Shaping a minibinder for an NlpC/P60 domain

How can a small helical protein cover a surface where greasy and aromatic side chains sit among charged groups and exposed backbone? It must fit the former without burying the latter unpartnered. Here the target is an NlpC/P60 domain-containing protein from a Planctomycetales bacterium, and the binder has 94 residues.

Target sequence: MDCVKETIETRYCRLNGPPGFGDLVLFCEPHGEVFHSAIYIADNVVFTKNGSTMLRPWMFMRLPEMADFYPRTRPIEVRFYRRY

Starting binder: DEDDEDIEERFDYYYGIRGALRLADLFNKARKKDPEKFDKIQDELKKKIRKYIDPIKNPDNRPDAYDKFAEFNDEIRKLINSFLKEFGLEDFDQ

A model of the two together, with the target as the first chain:
């Protein structure tokens, strides 16, 4: 986890505005823990992988539907990052 | 005291992030290599993704979860790798 966090902090710029094609989308808990990731494609559609195994394939989803994948009781912050 | 199940769930998120980082890096390389071509591939991807997304906006046309994961996702994965190949880049999911 430290290598991934360092990579994001050093190689990516956090966006204050909307994402574009190829941008990194992270779902975070309010206290900073990343628990889901995706790549922004277009029109609120992302391409995501929910894990490393073959039982967790890459899939495209609409961002609002991706948020509905998790329990409503879990507070979620969505952050956008762009590769330098 | 942490549950083993919780630890495995966090590892799954971690490995998924590595995949997202790889794809983001490959798209960035493609963009830098040929920005005009990259803009065109974005437009082509949007048009082709719409083919799959527009039908699933209607609940009566949505594929079941299994077919969606196995059929649509596999086609999109292949499509992205095909476009990366146009820039001389490797597959993102290998």
């Amino acid at each position: 986890m430290d290598c991934v966090k360092e990579t994001i902090e050093t190689r990516y710029c956090r966006l204050n505005g909307p994402p574009g094609f190829g941008d990194l989308v992270l779902f975070c808990e309010p206290h900073g823990e990343v628990f889901h990731s995706a790549i922004y494609i277009a029109d609120n559609v992302v391409f995501t992988k929910n894990g490393s195994t073959m039982l967790r394939p890459w899939m495209f989803m609409r961002l609002p539907e991706m948020a509905d994948f998790y329990p409503r009781t879990r507070p979620i912050e969505v952050r956008f990052y762009r590769r330098y | 005291d942490e549950d083993d199940e919780d630890i495995e769930e966090r590892f799954d998120y971690y490995y998924g992030i590595r995949g997202a980082l790889r794809l983001a890096d490959l798209f960035n390389k493609a963009r830098k290599k040929d920005p005009e071509k990259f803009d065109k591939i974005q437009d082509e991807l949007k048009k082709k993704i719409r083919k799959y997304i527009d039908p699933i906006k209607n609940p009566d046309n949505r594929p079941d979860a299994y077919d969606k994961f196995a059929e649509f996702n596999d086609e999109i994965r292949k499509l992205i790798n095909s476009f990366l190949k146009e820039f001389g880049l490797e597959d993102f999911d290998q």

All structures and binding effects here are computed, not measured. Each trial makes replacements in the template, meaning the best binder so far.

Trial 1. Binder R31 in helix 1 grazes target R83, while loop residue F92 rests on target F47 and W58. How do R31I and F92M change affinity?

Result: They are predicted to lower it, so the template stays. I31 has no lasting contact, and M92 keeps both aromatic partners. A ring may suit them better, but either replacement could be responsible.

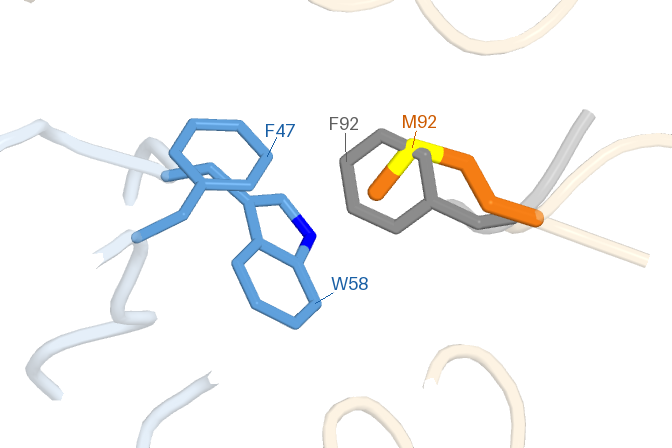
F92M, with the old side chain gray, the new one orange, and target F47 and W58 blue. In every panel, a dashed line is a polar contact in that particular model; the text counts only contacts that most of the models share.

Trial 2. Binder I76 in helix 3 lies against target F47 and F60. Does I76M make a better binder?

Result: Yes, it is predicted to be better and becomes the template. M76 meets target M59 and F60, and the binder shifts, bringing its L23 onto target F47. The longer, unbranched side chain probably lets these nonpolar surfaces settle together.

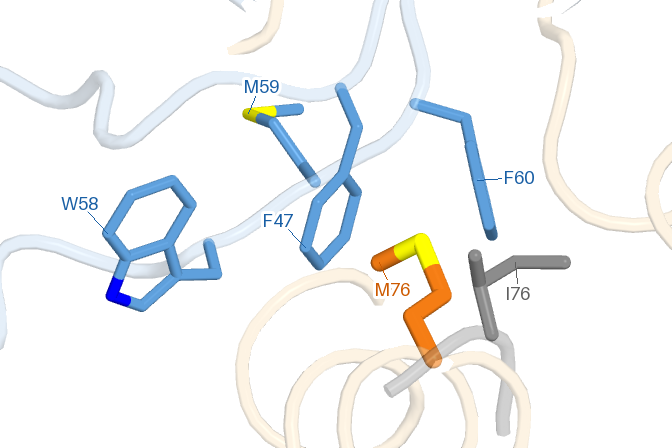
I76M with target F47, W58, M59 and F60.

Trial 3. Binder A24 in helix 1 touches target Y12, and I80 in helix 3 touches target F47 and F60. Are A24L and I80A together affinity-enhancing or affinity-reducing?

Result: Expected to be strongly reducing, and neither is kept. The binder cannot be placed reliably, so crowding at position 24 and a hollow at 80 are only guesses.

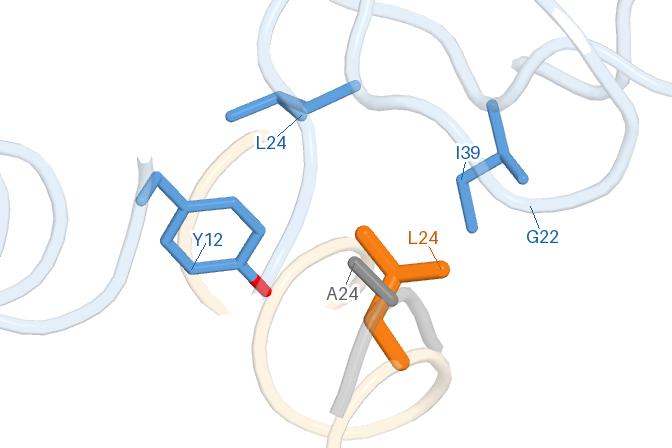
A24L with target Y12, G22, L24 and I39.

Trial 4. Binder D12 in helix 1 now has no stable partner, while N73 in helix 3 touches target P57 and hydrogen-bonds to the W58 backbone. What do D12Q and N73E do to affinity?

Result: They are predicted to raise it, and both enter the template. Q12 hydrogen-bonds to the backbone of target K49 and G51, and E73 lies against target P57 and W58. Glutamine can donate hydrogen bonds that aspartate cannot, which may help, though the credit cannot be divided.

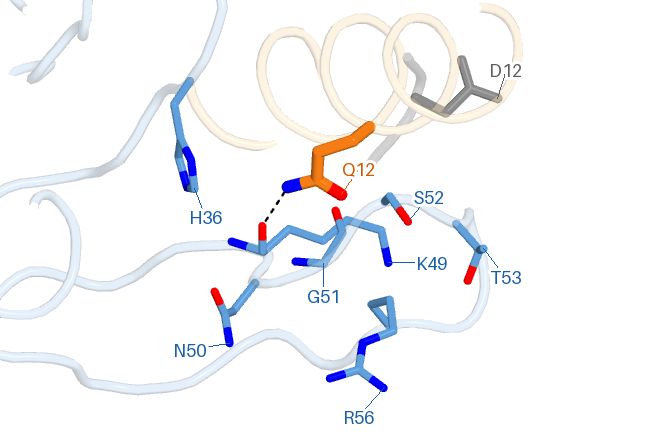
D12Q with target H36, K49, G51 and R56.

Trial 5. In helix 1, the backbone of binder G16 hydrogen-bonds to target S37, and L23 touches target I39 and F47. Is the version with G16T and L23F a better binder?

Result: No, it is predicted to be on par, and the template stands. T16 bonds to target S37 and reaches H36, K49 and W58, while F23 adds target W58. Packing lost by binder A20, K46 and I49 may cancel these gains.

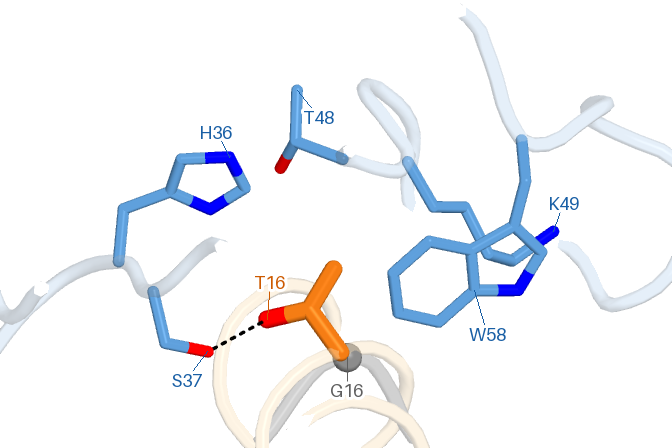
G16T with target H36, S37, K49 and W58.

Trial 6. Binder R50 in helix 2 has no regular target contact, and F92 sits on target F47 and W58. Should R50Y with F92M enhance or reduce affinity?

Result: The pair is expected to reduce it and is dropped. Y50 hydrogen-bonds to target D43 and M92 keeps the same partners, but binder R62 loses its salt bridge to target E65. Suspicion again falls on F92M, without proof.

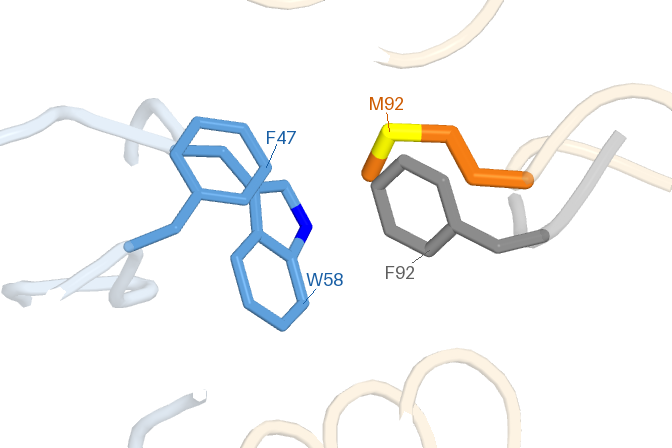
F92M with target F47 and W58.

Trial 7. In helix 1, binder E8 contacts target S52, and A24 contacts target Y12. How do E8Q and A24K affect affinity?

Result: Predicted affinity falls, leaving the template unchanged. Q8 only brushes target S52. K24 reaches target Y12, G22, D23 and I39, but binder L21 and N28 lose hydrogen bonds, suggesting that the long lysine disturbs its neighbours.

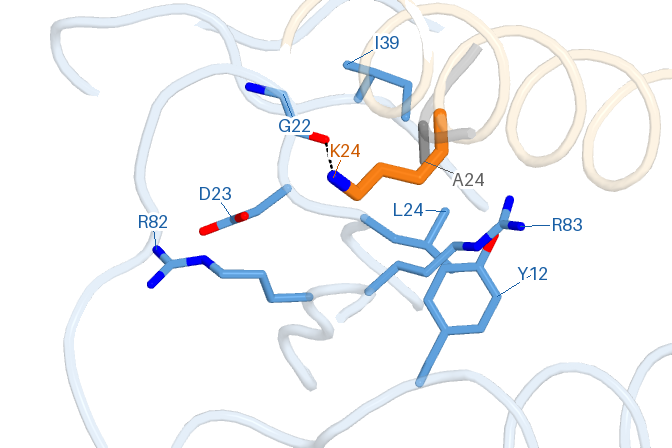
A24K with target Y12, G22, D23 and I39.

Trial 8. Binder G16 bonds through its backbone to target S37, and F92 covers target F47 and W58. Do G16D and F92P give a better binder?

Result: No, the prediction is a poorer one, and both are discarded. D16 adds a hydrogen bond to target H36, but P92 hardly reaches the aromatic pair. Lost cover there, or the cost of burying aspartate, could explain it.

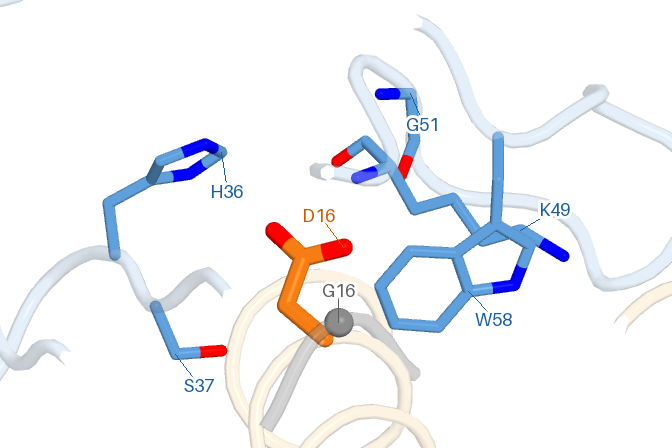
G16D with target H36, S37, K49 and W58.

Trial 9. Binder L21 in helix 1 nestles against target V4 and Y12, while A70 in helix 3 skims target P57. Is L21A with A70G enhancing or reducing for affinity?

Result: Expected to be reducing, so the template holds. A21 retains just a backbone hydrogen bond to target Y12, and G70 remains marginal. Removing leucine probably costs hydrophobic burial, and glycine may loosen its helix.

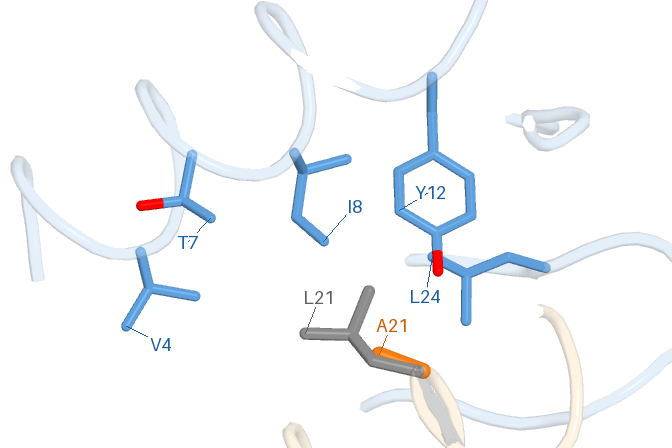
L21A with target V4, I8 and Y12.

Trial 10. Binder Q12 bonds to the backbone of target K49 and G51, and A24 rests on target Y12. How do Q12T and A24S change affinity?

Result: They are predicted to leave it about the same, and neither is adopted. T12 loses those bonds, while S24 gains one to target Y12. The two effects may offset each other.

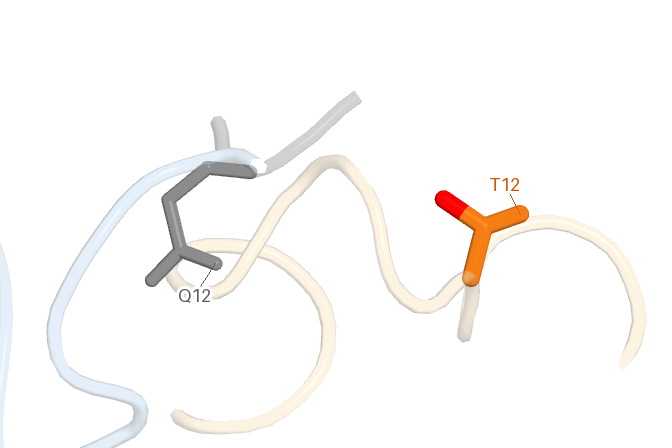
Q12T, with the old binder overlaid on the new pose and no target residue near enough to draw.

Trial 11. Binder E9 in helix 1 forms a salt bridge with target R74, and I80 contacts target F47 and F60. Does the version with E9P and I80P bind better?

Result: No, it is predicted to bind less well and is set aside. P9 loses the bridge, and P80 keeps only target F47. Proline lacks the backbone NH that helices rely on, so distortion may also contribute.

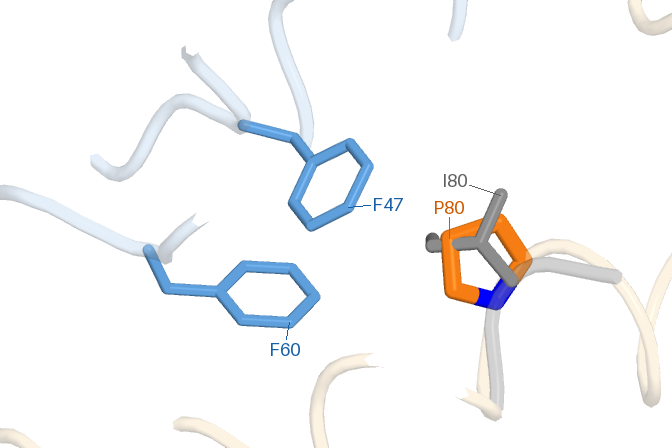
I80P with target F47 and F60.

Trial 12. In helix 1, binder Y13 lies on target M1 and V34, and A24 on target Y12. Are Y13M and A24S likely to enhance or reduce affinity?

Result: They are expected to enhance it, and both join the template. M13 settles against target F35, while S24 both touches and hydrogen-bonds to target Y12. Serine plausibly adds a polar partner with little bulk, but neither replacement is tested alone.

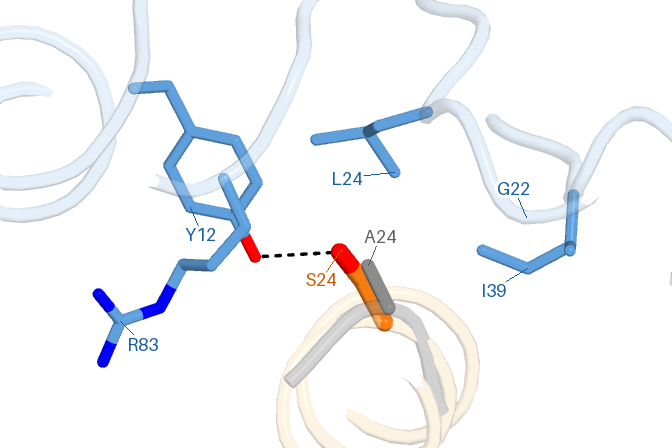
A24S with target Y12, G22, L24 and I39.

Trial 13. Binder S24 bonds to target Y12, and M76 touches target M59 and F60. What happens to affinity with S24N and M76V?

Result: It is predicted to drop sharply, so the template stays. N24 bonds to target Y12 and the G22 backbone, V76 trades target M59 for F47, and binder Q12 and N28 lose hydrogen bonds. Valine, like isoleucine earlier, may lack methionine's reach, and asparagine may crowd its site.

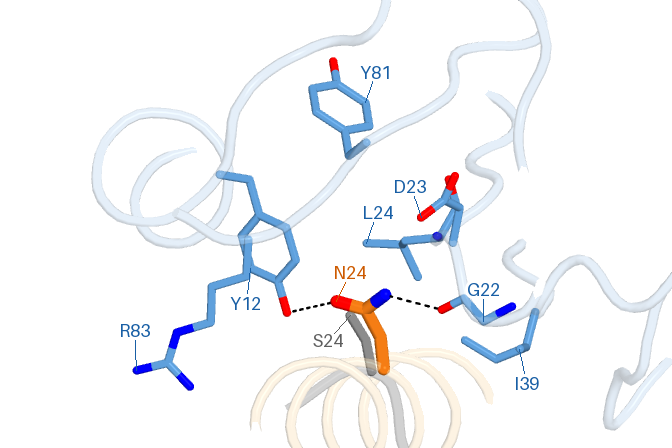
S24N with target Y12, G22 and L24.

Trial 14. Binder K46 in helix 2 touches target A42, while E73 touches target P57 and W58 and bonds to the latter's backbone. Do K46S and E73V improve the binder?

Result: No, it is predicted to be far poorer, and neither is kept. S46 loses contact. V73 meets target F47, W58, M59 and F60, but its side chain cannot hydrogen-bond, which may matter more than the added packing.

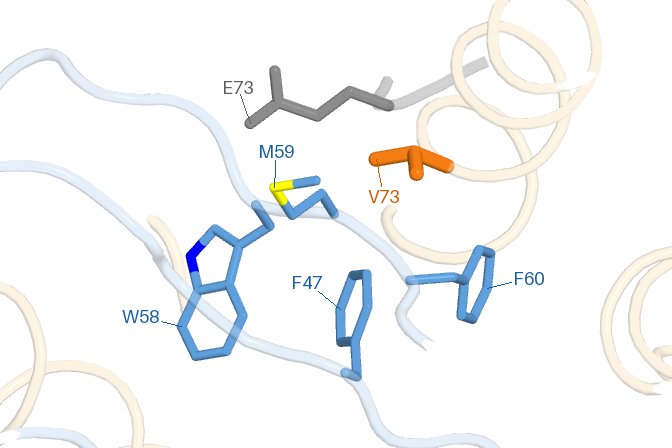
E73V with target F47, W58, M59 and F60, the old binder overlaid on the new pose.

Trial 15. Binder E73 still lies against target P57 and W58, bonded to the W58 backbone. Is E73K alone affinity-enhancing or affinity-reducing?

Result: Expected to be reducing, so glutamate stays. K73 keeps target P57 but loses both packing and bonding with W58, suggesting that this attachment matters.

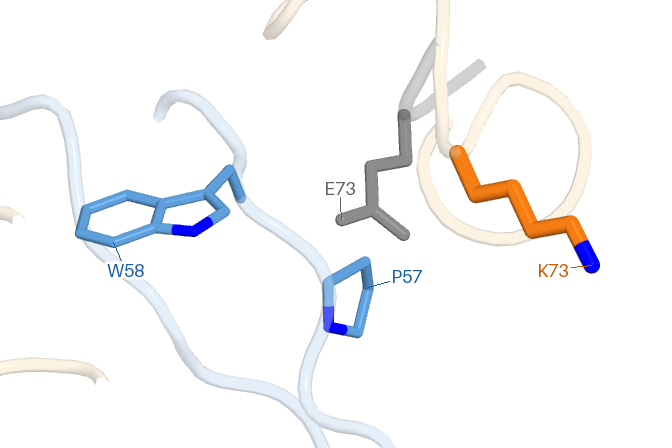
E73K with target P57 and W58.

Trial 16. In helix 1, binder E9 now grazes target Y70, while I17 fits against target V4, V34, F35 and H36. How do E9D and I17Y alter affinity?

Result: They are predicted to lower it greatly and are dropped. D9 brushes target S52, and Y17 keeps its packing while bonding to the backbone of target V34, F35 and H36. However, the backbone bonds from binder positions 16 and 17 to target S37 disappear, perhaps because the ring pushes the helix away.

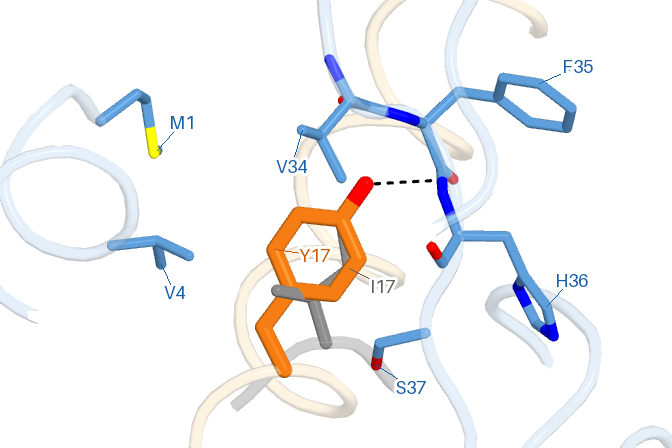
I17Y with target V4, V34, F35, H36 and S37.

Trial 17. Binder R77 in helix 3 leans on target W58, and F92 on target F47 and W58. Is the version with R77I and F92P a better binder?

Result: No, it is predicted to be much poorer, and the template stands. The binder shifts, I77 moves to target F60, and P92 loses steady contact. Both positions thus let go of target W58, a plausible cause.

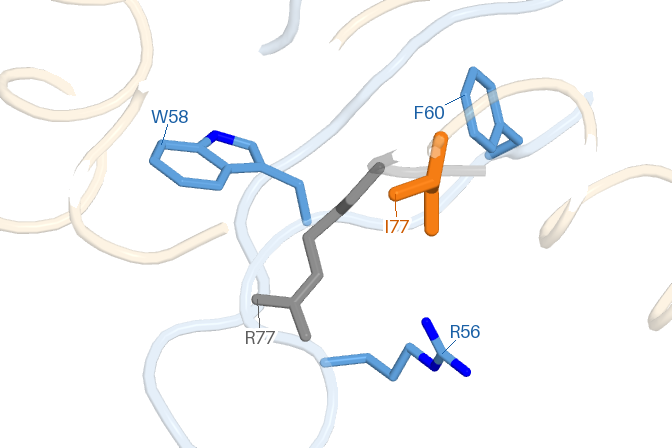
R77I with target R56, W58 and F60, the old binder overlaid on the new pose.

The best design comes from trial 12 and carries D12Q, Y13M, A24S, N73E and I76M. It is predicted to bind far better than the start, with a confidently modelled interface.

Final binder: DEDDEDIEERFQMYYGIRGALRLSDLFNKARKKDPEKFDKIQDELKKKIRKYIDPIKNPDNRPDAYDKFAEFEDEMRKLINSFLKEFGLEDFDQ

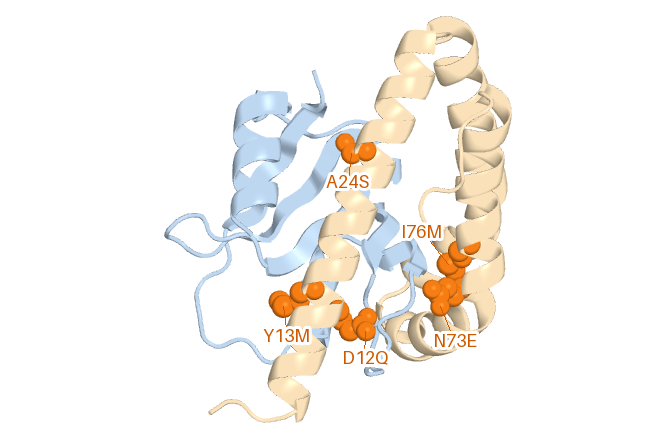
The final complex, with the target pale blue, the binder pale orange and side chains that differ from the start as orange spheres.

What does this target want from a binder? Along helix 1, the predictions favor a hydrogen-bonding glutamine at 12 near target K49, nonpolar M13, I17 and L21 over target F35, V4 and Y12, and a small residue such as serine at 24. Binder positions 16 and 17 hold target S37 through their backbone. Binder F27, F38 and L45 surround target F21, though they are never varied.

Around target F47 and W58 to F60, the predictions favor glutamate at binder position 73, flexible methionine at 76, and retaining R77, the hydrophobic I80 and the aromatic F92. They disfavor larger residues at 17 and 24, smaller ones at 21, 76 and 80, lysine or valine at 73, and proline in the helices or at 92. Only I76M and E73K are tested singly, so the other preferences are inferred from pairs.